# Fitting a minibinder to CutA

This site on the cation tolerance protein CutA, from the Patescibacteria group, poses a mixed chemical problem. Nonpolar helix surfaces lie among lysines, beside loops bearing aromatic rings, charges and backbone polar groups. A binder must cover the greasy parts without stranding polar atoms away from water.

Target sequence: MAKIVWVLVNCNNKKEAQYIGMAALKARMCSCFDIMPRLQASYFWPPRKNKIEHTKGVMLILETVKNNVSLLRNLIKKVHSDTLPFLGVLEIDVEQSYATWVRNEIRS

Starting 66-residue minibinder: PPARYAKENGDGRAPGFPSEAEIEILLVFIDRLADGASAAALKEFIVAQDPSDSLRDLMLAIIAMN

Modelled complex:
Amino acid sequence: MAKIVWVLVNCNNKKEAQYIGMAALKARMCSCFDIMPRLQASYFWPPRKNKIEHTKGVMLILETVKNNVSLLRNLIKKVHSDTLPFLGVLEIDVEQSYATWVRNEIRS
Amino acid sequence: PPARYAKENGDGRAPGFPSEAEIEILLVFIDRLADGASAAALKEFIVAQDPSDSLRDLMLAIIAMN
Repeated sequence: MAKIVWVLVNCNNKKEAQYIGMAALKARMCSCFDIMPRLQASYFWPPRKNKIEHTKGVMLILETVKNNVSLLRNLIKKVHSDTLPFLGVLEIDVEQSYATWVRNEIRS
Repeated sequence: PPARYAKENGDGRAPGFPSEAEIEILLVFIDRLADGASAAALKEFIVAQDPSDSLRDLMLAIIAMN
């Protein structure tokens, strides 16, 4: 098993996720990206108020390595339409051959 | 997922965020990188566009990574 990184980004729609994902992919900042539907997000809004809101959108998942996370965050912040979108980072254990493919597809 | 501060007027977001024009500059830059443009050619593109300091720094960092 070897480690790669998933960068998870909530996007407002598929078009936004495609712009960010294709930019990251073309710049070799990720080996691939997936777009998954977010059927429902629920939260209190405005902040510290008691009104519950429900929205939908997509989640963008970018597969990369730890060293690319900082630059990738900068790219996402430049292109994303929201000023403070959810952006998460997960370390994921994968098969060695899969991690090798990820490292070979990104520039470093 | 918080923050609903989308672009307010089509020129850009709050101070320090790129406008739609700067997003397009970045996307063209990335397309040229992907098409095999040299580091020198990409740096000349950056100079010609005269982007904001934050966008310039991002594009230079992308060149350095590749």

All structures and binding outcomes here are computed predictions, with no affinity measurements behind them. Each step modifies the current lead, initially the starting design.

## The binder's ends and long opening loop

Problem 1. Which way do P1K and M65V shift predicted affinity?

Solution. Neither way; the starting design remains the current lead. The binder's new Lys1 rests against target Tyr43. In its third helix, the shorter Val65 keeps target Leu71 but loses methionine's reach to Met29 and Arg107. Gains and losses may cancel.

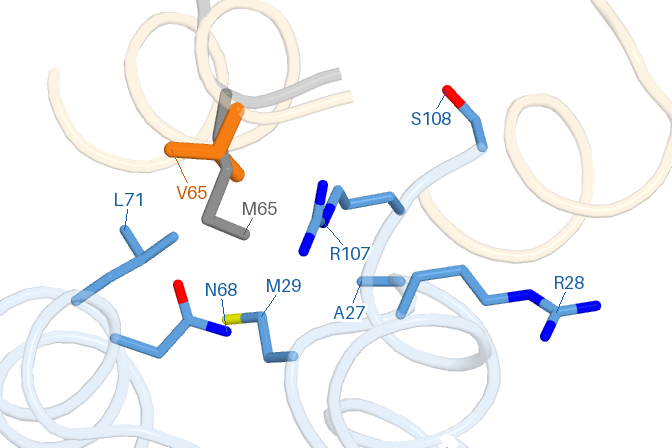
M65V near target Met29, Leu71 and Arg107, with the old side chain gray, the new one orange and target residues blue. Here and below, any dashes link polar atoms that lie close in one sampled model; the text follows the consensus of the predictions, so the two can differ.

Problem 2. Would F17Q and I23K help or hurt the interaction?

Solution. They are predicted to help, and both are kept. Loop position 17 trades a glancing contact with target Lys77 for one with Ser81. In the first helix, Ile23 only grazes the target, whereas Lys23 lies against target Tyr19 and hydrogen-bonds to it through the binder backbone. Either substitution could be responsible.

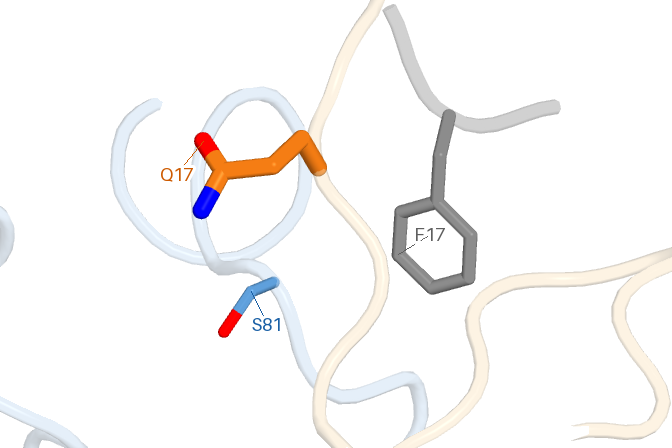
F17Q near target Ser81, with the old binder laid onto the new pose.

Problem 3. Do K7R and K23R improve recognition of the target?

Solution. No; predicted recognition is unaffected, and neither is kept. The binder's loop residue Arg7 gains a hydrogen bond to target Asn12 and contact with Asp82, while its Arg23 leaves target Tyr19 for Val79. The arginines seem to redistribute contacts without net benefit.

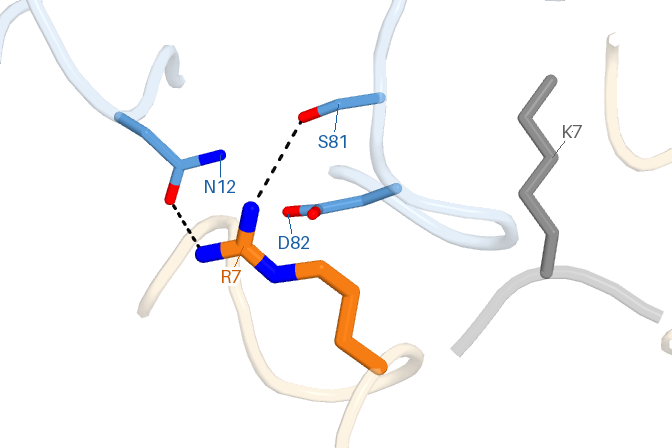
K7R near target Asn12 and Asp82, with the old binder laid onto the new pose.

Problem 4. Predict how R4H and G16W shift affinity.

Solution. Downward; modelled affinity drops, and the current lead stands. Beforehand, the binder's Arg4 leans on target Trp45 and its Gly16 has no steady partner. The variant cannot be placed reliably, so contacts offer no explanation, though losing glycine's flexibility might strain the loop.

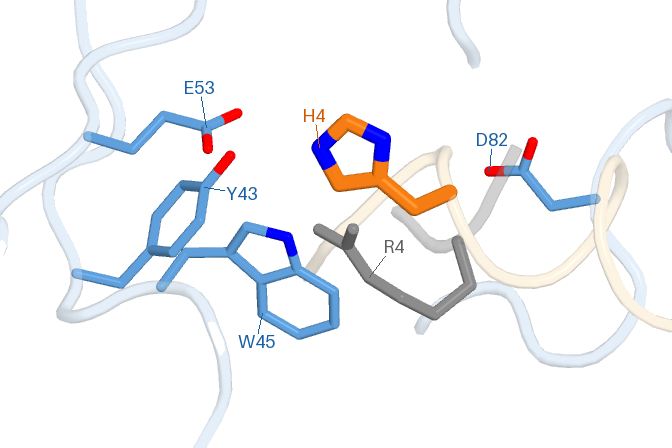
R4H near target Trp45 and Glu53, with the variant laid onto the earlier pose.

## The helical face and its flanks

Problem 5. Would K7F and I30W help or hurt?

Solution. They hurt predicted binding greatly and are discarded. Ile30, in the binder's first helix, normally nestles against target Ala23 and Lys26. Tryptophan may be too bulky there, but the variant has no dependable pose, and the loop substitution could share the blame.

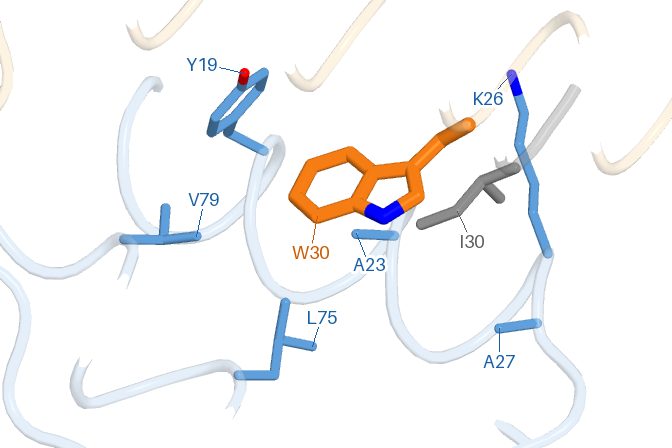
I30W near target Ala23, Lys26 and Ala27.

Problem 6. Does M65H confer improved recognition?

Solution. Yes, predicted recognition improves greatly, making this the current lead. Like methionine, the binder's His65 contacts target Leu71 and Arg107, but it adds hydrogen bonds to the backbones of Arg28 and Arg107. A ring that both packs and hydrogen-bonds plausibly suits this polar edge better than methionine or valine.

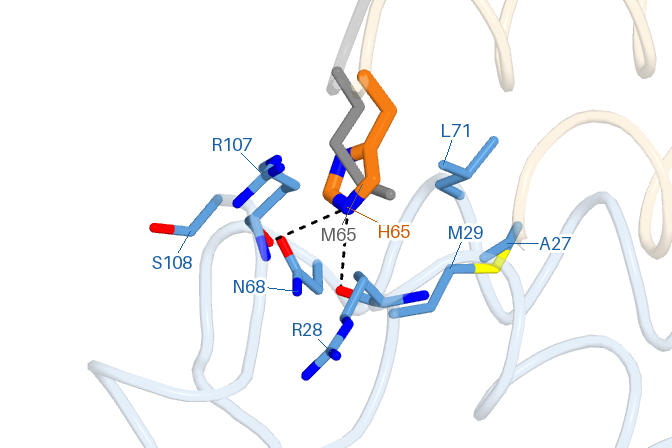
M65H near target Arg28, Leu71 and Arg107.

Problem 7. In which direction does I30H move affinity?

Solution. Downward; computed affinity falls, so Ile30 stays. The binder's His30 still meets target Ala23 and Lys26 and even hydrogen-bonds to the Ala23 backbone, while its His65 loses the bond to target Arg28. Stripping water from a polar ring here may cost more than the new bond repays.

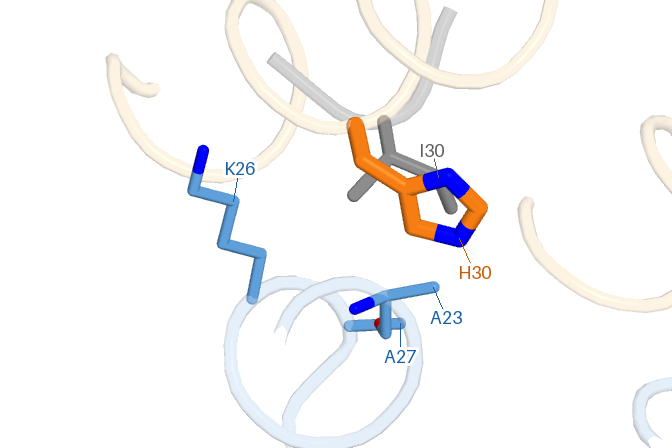
I30H beside target Ala23, Lys26 and Ala27.

Problem 8. Would Q17Y and K23G help or hurt?

Solution. They are expected to hurt, and neither is kept. In the current lead, Gln17 hydrogen-bonds to the backbones of target His80 and Asp82; tyrosine exchanges those bonds for contact with Val79. The binder's Gly23 retains its backbone bond to target Tyr19 but has no side chain to pack, and may also loosen the helix. Either loss could matter.

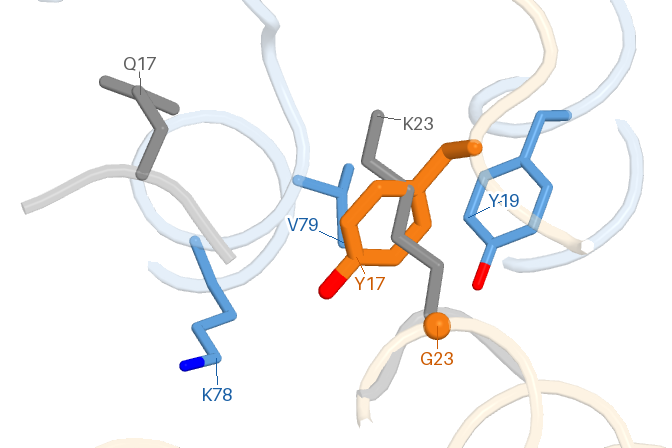
Q17Y and K23G near target Tyr19 and Val79, with the old binder laid onto the new pose.

Problem 9. Do I30Y and A34W improve recognition?

Solution. No, predicted recognition worsens sharply, and the current lead stands. The binder's Ile30 and Ala34, one helical turn apart, both touch target Lys26. Two large rings could wedge the helices apart, although no reliable pose exists to confirm this.

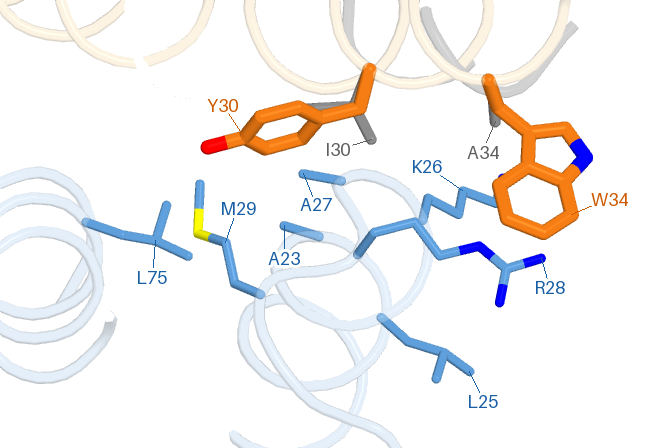
I30Y and A34W near target Ala23, Lys26 and Ala27.

Problem 10. Predict how R4K shifts affinity.

Solution. In neither direction; modelled affinity is about unchanged, so Arg4 stays. At this binder loop position, lysine preserves the salt bridge to target Glu53 and contact with Trp45, adding Tyr43 but losing a bond to Asp82. The two long, positive side chains appear interchangeable.

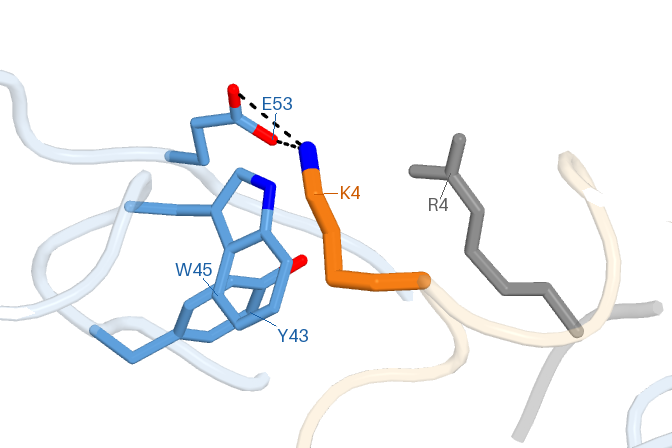
R4K near target Tyr43, Trp45 and Glu53, with the old binder laid onto the new pose.

Problem 11. Would L27M help or hurt?

Solution. It helps predicted binding and joins the current lead. Leu27, in the binder's first helix, only brushes target Tyr19, whereas methionine settles across Tyr19, Met22 and Ala23. Its flexible, unbranched chain probably reaches nonpolar surface that leucine misses.

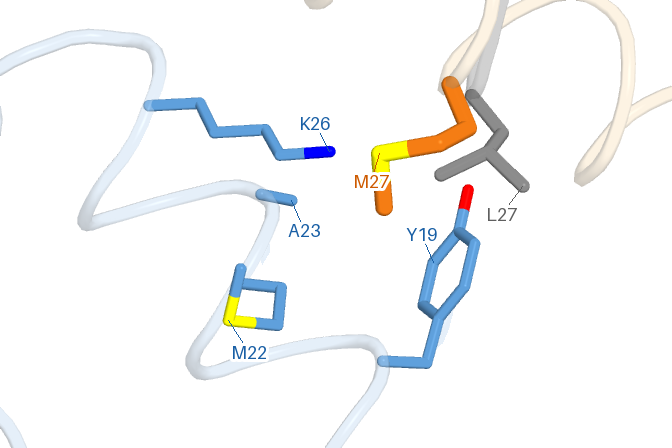
L27M near target Tyr19, Met22 and Ala23.

## The opening loop and the target surface beneath it

Problem 12. Do R4V and P18I confer improved recognition?

Solution. Yes, modelled recognition improves, and both carry forward. The binder's Ile18 keeps proline's contacts with target Lys78 and Val79 and adds a backbone-to-backbone hydrogen bond with Lys78, plausibly using the amide hydrogen that proline lacks. Its Val4 gives up the salt bridge to target Glu53. This step alone cannot divide the credit.

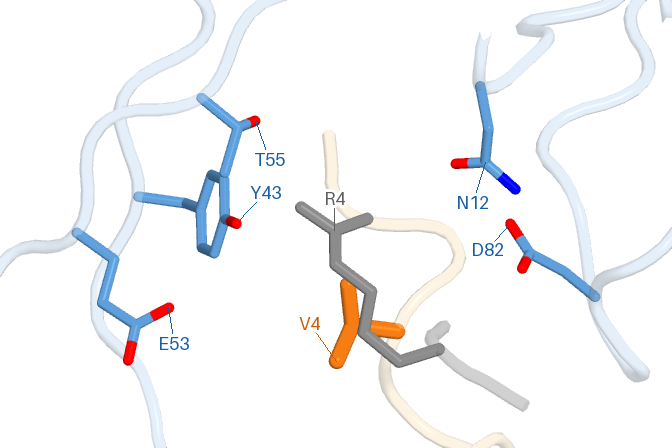
R4V near target Tyr43, Glu53 and Thr55.

Problem 13. Which way do A3L and E8V shift affinity?

Solution. Neither way, by prediction, and neither is kept. Binder position 3 moves from target Asp82 and Pro85 to Trp45 and Leu84, apparently an even trade. Position 8 hardly engages the target with either side chain.

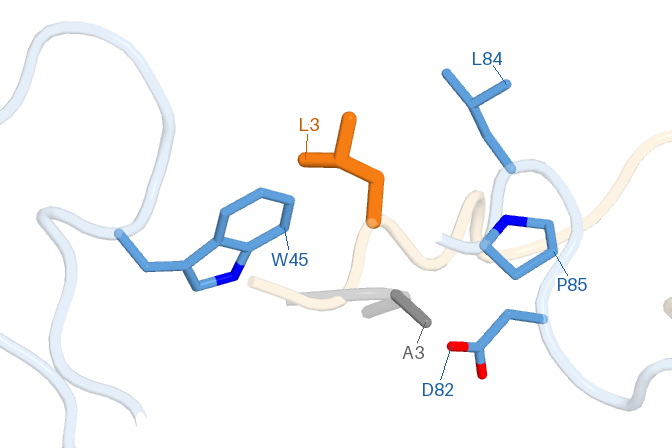
A3L near target Trp45, Asp82, Leu84 and Pro85.

Problem 14. Would Y5F help or hurt?

Solution. Neither, really; computed binding is similar, and Tyr5 stays. The binder's ring remains against target Trp45 while swapping Pro47 for Leu84, suggesting that the hydroxyl contributes little.

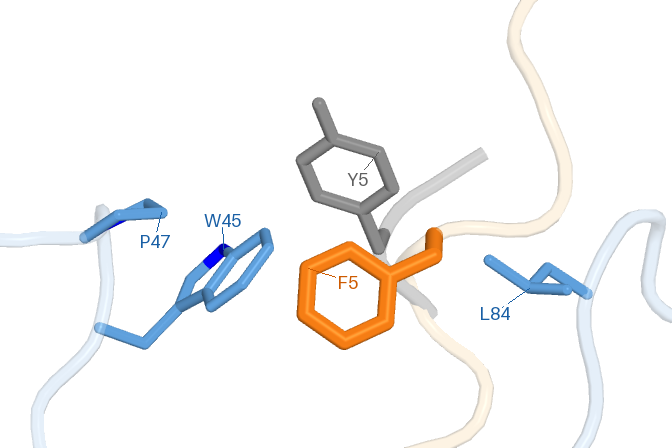
Y5F near target Trp45, Pro47 and Leu84.

Problem 15. Does V4R improve recognition?

Solution. No; predicted recognition is unaffected, and Val4 stays. The restored arginine only skims target Asn12 and Asp82, without regaining its salt bridge. Since this reversal costs nothing evident, P18I probably accounts for the gain in step 12.

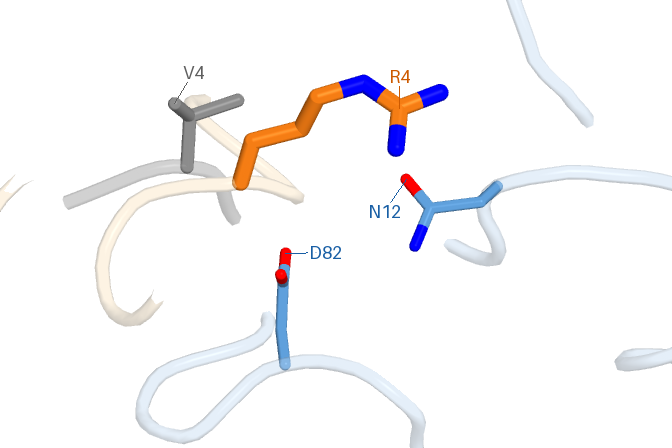
V4R near target Asn12 and Asp82.

Problem 16. Predict how Y5R shifts affinity.

Solution. Expected affinity holds level, and the current lead stands. Binder position 5 surrenders packing against target Trp45 and Pro47 for a hydrogen bond to Asn12, so even the aromatic ring seems replaceable.

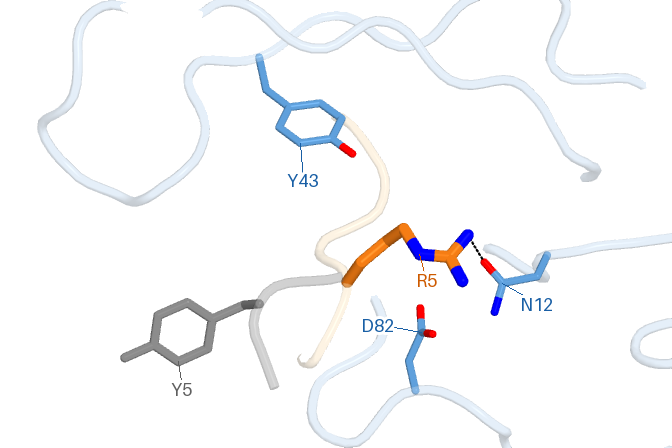
Y5R near target Asn12, with the old binder laid onto the new pose.

Problem 17. Would A3S help or hurt?

Solution. Neither, in the model, so Ala3 stays. The binder's alanine sits against target Asp82 and Pro85, while the more polar serine makes only faint contacts nearby. That packing appears dispensable.

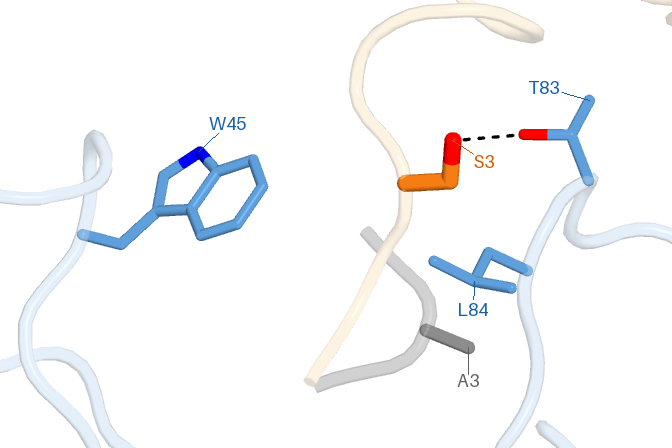
A3S near target Trp45, Thr83 and Leu84, with the old binder laid onto the new pose.

## The whole interface

The best design overall comes from step 12. It carries F17Q, I23K, M65H, L27M, R4V and P18I, and is predicted to bind far better than the start.

Final sequence: PPAVYAKENGDGRAPGQISEAEKEILMVFIDRLADGASAAALKEFIVAQDPSDSLRDLMLAIIAHN

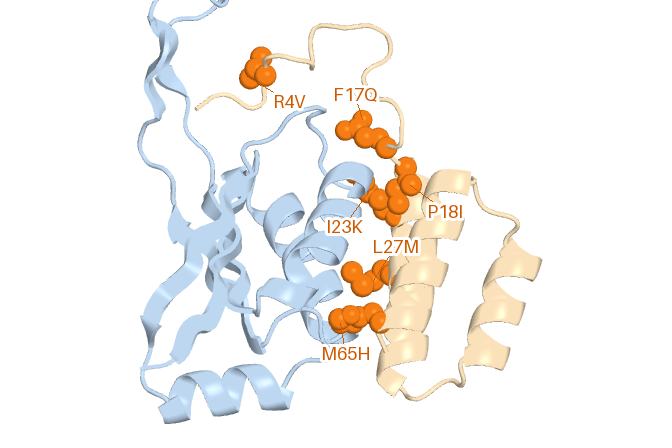
The final complex, with the target pale blue, the binder pale orange and side chains that differ from the start as orange spheres.

The predictions favor a first helix that fits closely against the target, with flexible, nonpolar Met27 over target Tyr19, Met22 and Ala23, and aliphatic Ile30 and small Ala34 beside target Lys26. The binder's Asp31 pairs with that lysine, and its Leu58 and Ile62 cover target Leu75 and Met29, though these three positions go untested.

Around this core, the models favor hydrogen bonds to the target's backbone. The clearest case is the binder's His65, near target Arg107, followed by a backbone donor at position 18 for target Lys78. The binder's polar Gln17 and long Lys23 are supported as a pair.

The predictions argue against histidine at position 30 and, from paired substitutions only, against large rings at 30 and 34. The pairs R4H with G16W and Q17Y with K23G are also disfavored. Binder positions 3 to 5 tolerate varied side chains, with little predicted reward.